Researcher: How does a small helical binder hold a surface where hydrophobic side chains lie among charges and exposed backbone groups? Covering the former is favorable, but burying the latter without partners is costly. The target is a GIY-YIG domain-containing protein from Cyanophyceae, and the binder has 71 residues.

Target: MTSGIYIMTNKSNGNRYVGYSENIEVSYAENIRQLKEGTFGKKFESLVRDFETFGENAFICGVLEVTANDSSLMEKRSKYWKDLIQSEYNQHSS

Starting binder: QREAEFRQLVRDITFKLSELGQAEQSPSGFSLGEFVARYAARINGRIREYVERGPTADDLQELRDELRALA

Here is the predicted structure of the unmutated complex.
Amino acid sequence: MTSGIYIMTNKSNGNRYVGYSENIEVSYAENIRQLKEGTFGKKFESLVRDFETFGENAFICGVLEVTANDSSLMEKRSKYWKDLIQSEYNQHSS
Amino acid sequence: QREAEFRQLVRDITFKLSELGQAEQSPSGFSLGEFVARYAARINGRIREYVERGPTADDLQELRDELRALA
């Protein structure tokens, strides 16, 4: 069980999604399942659209940082990573 | 200018680390602990320092060398 900050990368266009979880492996598997089933959250429309376009094999998961299982810490560290790498799937520009 | 290159290097390094972690696992499995415990912790410490004080030209060269070593 690994708690911390993780990243999903679309290999076809380089776009990134940063998330955090108390169990990264479980959360990544759940994200993939929800994307396949069409039940992934609506606020991440660009990720959902790209998953449909490029398929599961375009996406790769990695760990950015292992942290203590502390939701406040994980949220702070995930914001640090989102800002640092400018993760496209986490940005809400309009 | 330097900040944009730093960001791109960090993006490249984090992608390479993701590839290495996936390549070391079975096609059906995903294990994050080994990857993080050995190499990522070292790199993340340096990146954090560079973010806090601003990366120098030497810092960027170190990151380029690390990226090449990951290849």

Modeller: Every structure and binding effect here is computed from a predicted interface, not measured. The binder meets target strands and helices through two helices and their connecting loop. Each mutant is built on, and compared with, the incumbent, the best design so far.

Researcher: What does N44K/R48Y do in the second helix?

Modeller: It brings a large predicted loss. Binder Lys44 keeps asparagine's hydrogen bond to the target's Leu64 backbone. Binder Tyr48 lies against target Tyr80, but gives up arginine's salt bridge to target Glu65. That may contribute, though neither change is isolated.

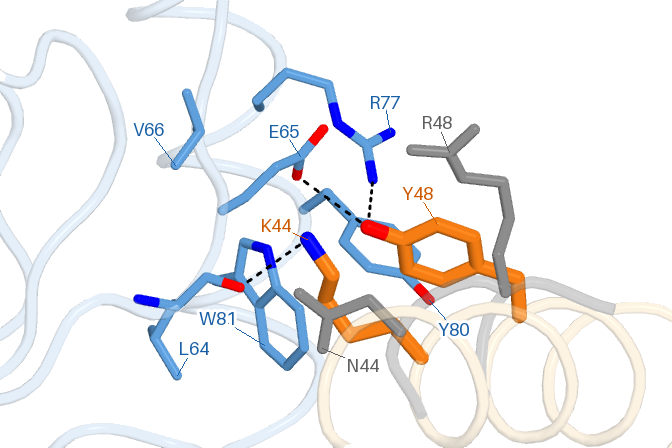
N44K/R48Y near target Leu64, Glu65, Arg77 and Tyr80, with old side chains gray, new ones orange and target residues blue. Here and below, any dashes link polar atoms that lie close in one sampled model; the text goes by what most predictions agree on, which may be fewer bonds.

Researcher: And A40Q, in the same helix?

Modeller: Predicted binding is improved, and this becomes the incumbent. Alanine makes no lasting contact, whereas glutamine reaches target Leu64 and hydrogen-bonds to the target's Val63 backbone. Its length and amide tip probably suit this exposed strand.

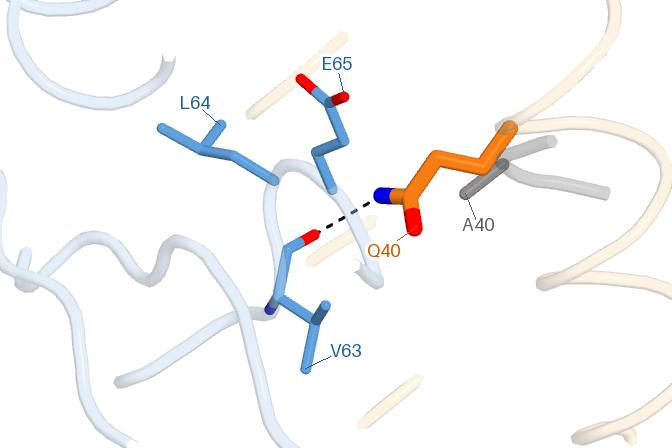
A40Q beside target Val63, Leu64 and Glu65.

Researcher: What about V10L/S18Q in the first helix?

Modeller: The pair is predicted to be very harmful. In the incumbent, Val10 touches target Leu84 and Ser18 touches target Ile60. The mutant cannot be placed reliably, so crowding by the larger side chains is only a guess.

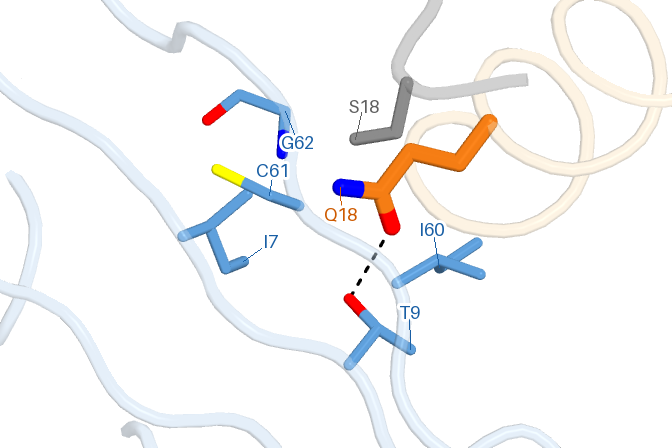
S18Q with target Ile7, Thr9 and Ile60.

Researcher: How does R7K, early in that helix, fare?

Modeller: Predicted binding is sharply reduced. Binder Arg7 hydrogen-bonds to the target's Leu84 backbone and rests against its Ile85 and Gln86. Lysine yields no dependable arrangement, suggesting that arginine's reach or flat guanidinium group matters beyond its charge.

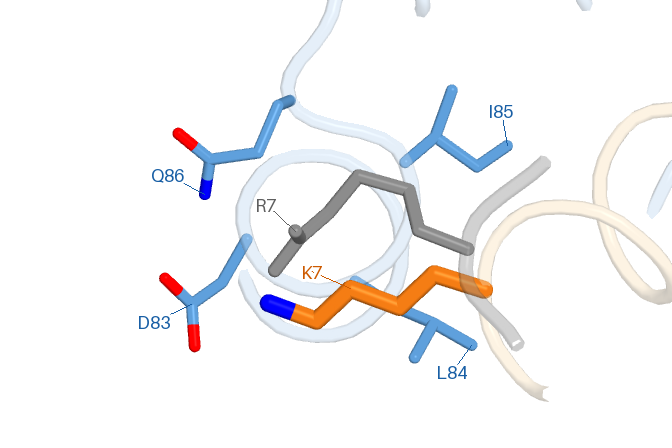
R7K near target Leu84, Ile85 and Gln86.

Researcher: And Q22I, toward its far end?

Modeller: That is a large predicted loss. Both side chains touch target Ile60, and binder Thr14 even gains a hydrogen bond to target Arg16. The contacts do not explain the result.

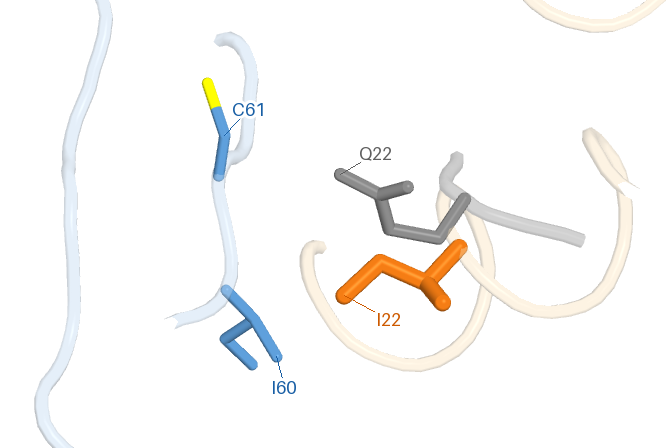
Q22I beside target Ile60 and Cys61.

Researcher: What happens with Q40W in the second helix?

Modeller: It is predicted to be harmful. Tryptophan reaches target Trp81 and moves the backbone hydrogen bond from target Val63 to Leu64. Meanwhile binder Asn44 loses its own bond there, and binder Val51 leaves target Tyr80 and Leu84. The bulky ring seems to gain contacts at its neighbors' expense.

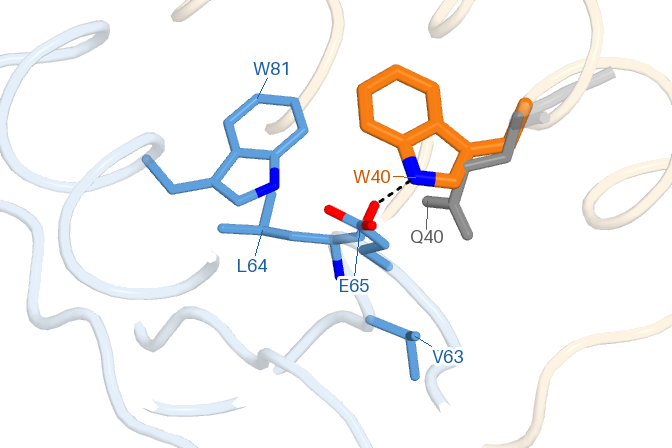
Q40W with target Val63, Leu64 and Trp81.

Researcher: What of F15Y, midway along the first helix?

Modeller: Predicted binding falls steeply. Binder Phe15 nestles against target Thr9, Lys11 and Ile60, while the mutant has no trustworthy placement. Perhaps this patch offers the added hydroxyl neither room nor a partner.

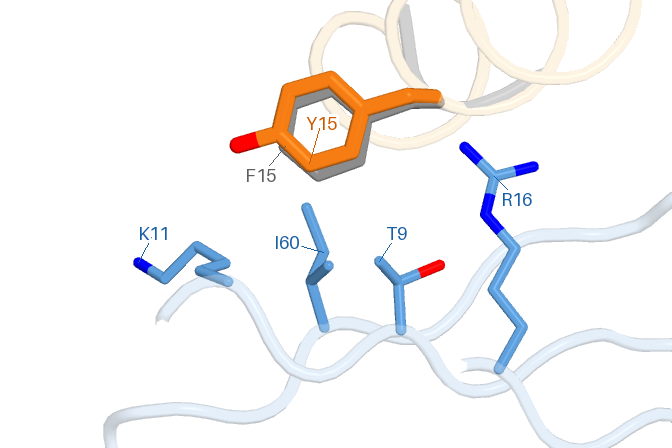
F15Y among target Thr9, Lys11 and Ile60.

Researcher: And R11M, a turn earlier?

Modeller: A large predicted loss follows, with the binder's position left uncertain. Its Arg11 hydrogen-bonds to the target backbone at Gly14 and Ile85 and forms a salt bridge with target Glu88. Methionine cannot replace these links, which apparently outweigh any repulsion from nearby target Arg16.

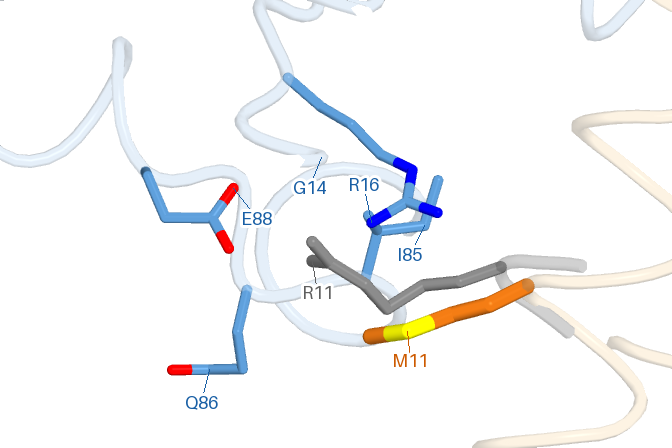
R11M near target Gly14, Arg16, Ile85 and Glu88.

Researcher: How about V10L/Q40M, one change in each helix?

Modeller: Together they are predicted to be very harmful, and no reliable complex emerges. Methionine lacks the amide that bonds to the target's Val63 backbone. Both mutants containing V10L fare badly, which casts suspicion on leucine beside target Leu84 without isolating it.

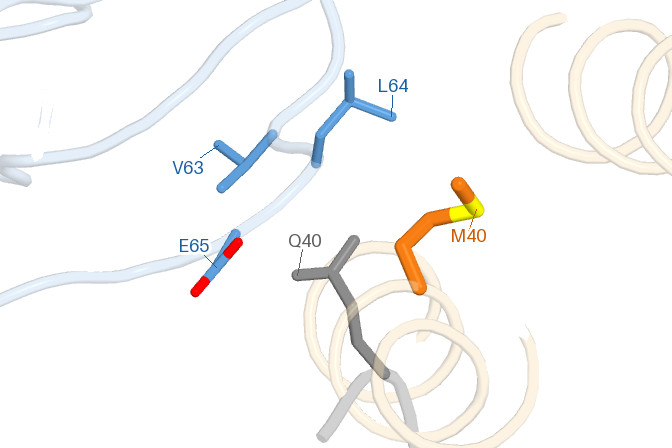
Q40M beside target Val63, Leu64 and Glu65.

Researcher: What does R11N/F15M do in the first helix?

Modeller: Predicted binding is greatly reduced, and the new contacts cannot be read with confidence. Asparagine is neutral and probably too short for arginine's target partners, while methionine removes the ring beside target Ile60. Either could be responsible.

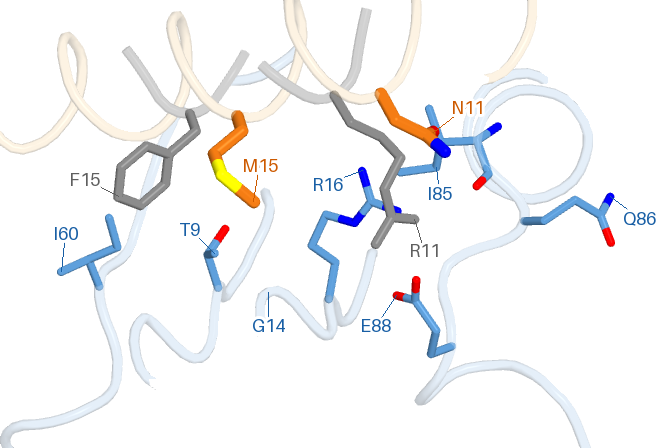
R11N/F15M with target Thr9, Arg16, Ile60 and Glu88.

Researcher: And F15S alone?

Modeller: It gives a large predicted loss, without a credible bound arrangement. Serine is small and polar, so it presumably leaves the patch around target Ile60 uncovered. Taken with tyrosine, this suggests a close fit to phenylalanine.

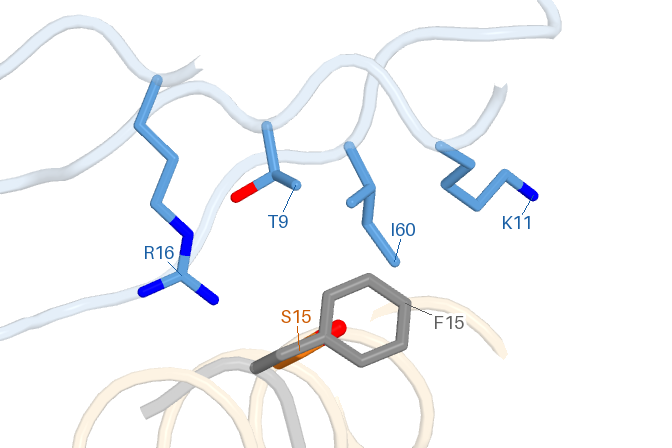
F15S among target Thr9, Lys11 and Ile60.

Researcher: What about G33N/R48D, in the loop and second helix?

Modeller: This is a predicted gain, and both changes join the incumbent. Binder Arg48, by now without its salt bridge to target Glu65, sits near the equally positive target Arg77. Aspartate instead pairs with that arginine and hydrogen-bonds to target Tyr80, although binder Gln40 loses its backbone bond. Binder position 33 makes no lasting contact either way, so R48D is the likelier cause, though unproven.

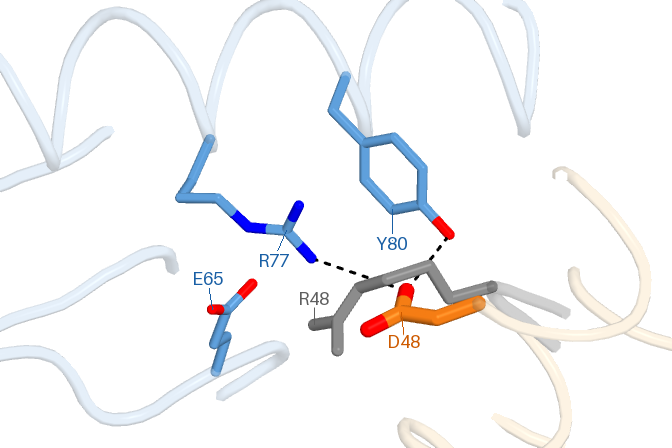
R48D near target Glu65, Arg77 and Tyr80.

Researcher: And L32V/A37V, also in the loop and second helix?

Modeller: The pair is predicted to be helpful and is carried forward. Binder Val32 keeps leucine's contact with target Val63, adds target Thr2 and Glu25, and hydrogen-bonds to that glutamate through its backbone. Binder Val37 meets target Val63 where alanine has no steady partner, and binder Phe30 gains target Gly62. These compact hydrophobic residues may together seat the loop more snugly.

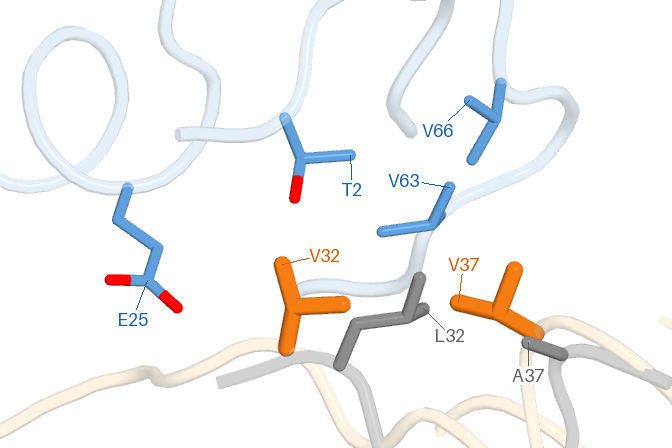
L32V/A37V with target Thr2, Glu25 and Val63.

Researcher: How does V10I fare in the first helix?

Modeller: Predicted binding is essentially unchanged, so valine stays. Isoleucine keeps the contact with target Leu84, while the binder's loop trades some contacts for others. Unlike leucine, it shares valine's branching next to the backbone, which may explain the tolerance.

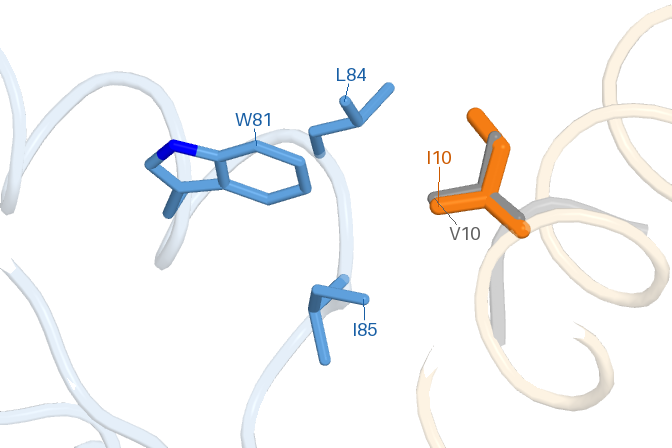
V10I beside target Trp81, Leu84 and Ile85.

Researcher: What about F6W/D12P in that helix?

Modeller: The predicted loss is large. Tryptophan retains phenylalanine's contact with target Leu84, and binder position 12 only grazes target Arg16 before and after. However, binder Arg7 and Arg11 both lose contacts with target Gln86. Proline, lacking a backbone NH, may distort the helix, though tryptophan could contribute.

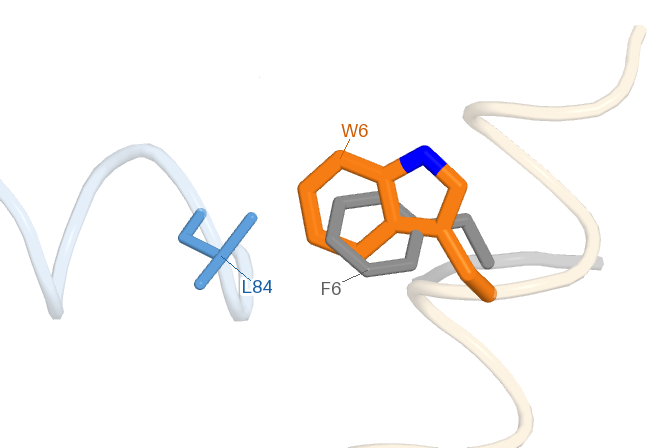
F6W beside target Leu84.

Researcher: And S31Y/N44Y, in the loop and second helix?

Modeller: They are predicted to be very harmful. Binder Tyr31 leans on target Glu25, which serine only brushes. Binder Tyr44 touches target Leu64 and Trp81 but forfeits asparagine's backbone hydrogen bond, and binder Gln40 shifts from target Leu64 to Val63. Extra bulk may be a poor substitute for that bond, though the changes are not separated.

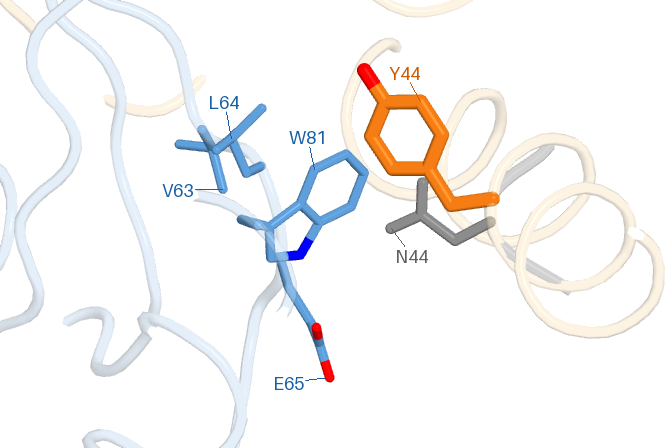
N44Y near target Val63, Leu64 and Trp81.

Researcher: What comes of R11M/V51G, across both helices?

Modeller: Predicted binding is much reduced. Methionine still touches target Arg16 and Ile85, but arginine's hydrogen bonds and salt bridge disappear. Glycine gives up valine's contacts with target Tyr80 and Leu84, and binder Phe6 and Val10 also leave that leucine. R11M already fares badly alone, so glycine's share is unclear.

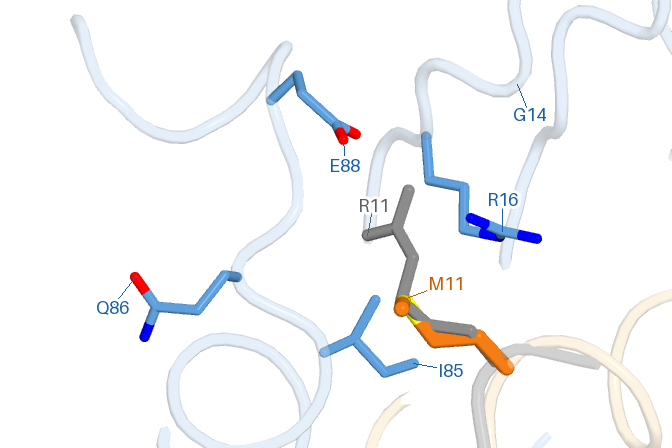
R11M with target Arg16, Ile85 and Glu88.

Researcher: And D48N in the second helix?

Modeller: It is predicted to be harmless but no better, so aspartate stays. Asparagine keeps the hydrogen bond to target Tyr80 and drops the salt bridge to target Arg77. The bridge therefore looks dispensable, and the earlier gain may owe more to that hydrogen bond or to relieved repulsion.

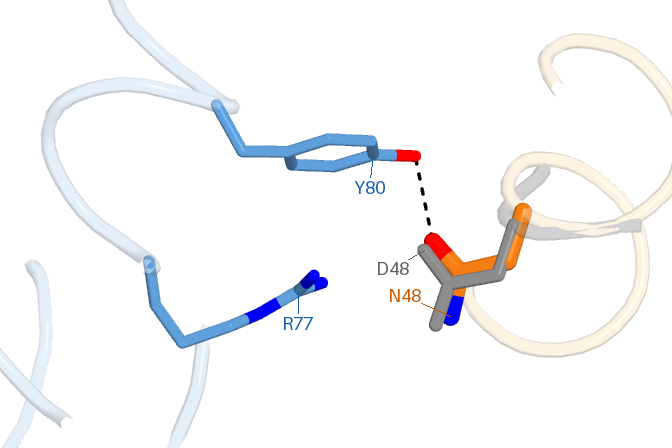
D48N beside target Arg77 and Tyr80.

Researcher: Which design comes out best overall?

Modeller: The one carrying L32V/G33N/A37V/A40Q/R48D. Its predicted binding is far better than the start's, and its interface is modelled with confidence.

Final binder: QREAEFRQLVRDITFKLSELGQAEQSPSGFSVNEFVVRYQARINGRIDEYVERGPTADDLQELRDELRALA

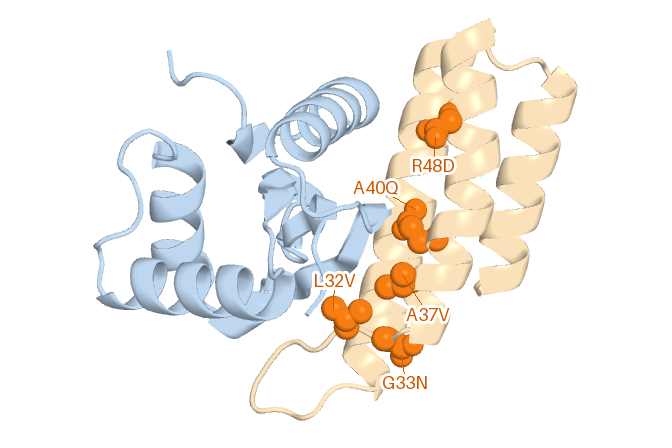
The final complex, with the target pale blue, the binder pale orange and side chains that differ from the start as orange spheres.

Researcher: So what does this target want from a binder?

Modeller: On the binder's first helix, the predictions favor Arg7 and Arg11 for hydrogen bonds to the target backbone, Phe15 and Gln22 against target Ile60, and valine or isoleucine at position 10 against target Leu84. Around target Val63, they favor hydrophobic cover from binder Phe30, Val32 and Val37. Further along the second helix, they favor Gln40 and Asn44 beside target Leu64, aspartate or asparagine at position 48 bonding to target Tyr80, and Val51 against target Tyr80 and Leu84.

They argue against replacing the binder's Arg7, Arg11 or Phe15, and against isoleucine at its position 22 or tryptophan at 40. Less certainly, because the evidence comes from paired changes, they disfavor leucine at binder position 10, proline at 12, a large residue at 44 and positive charge facing target Arg77.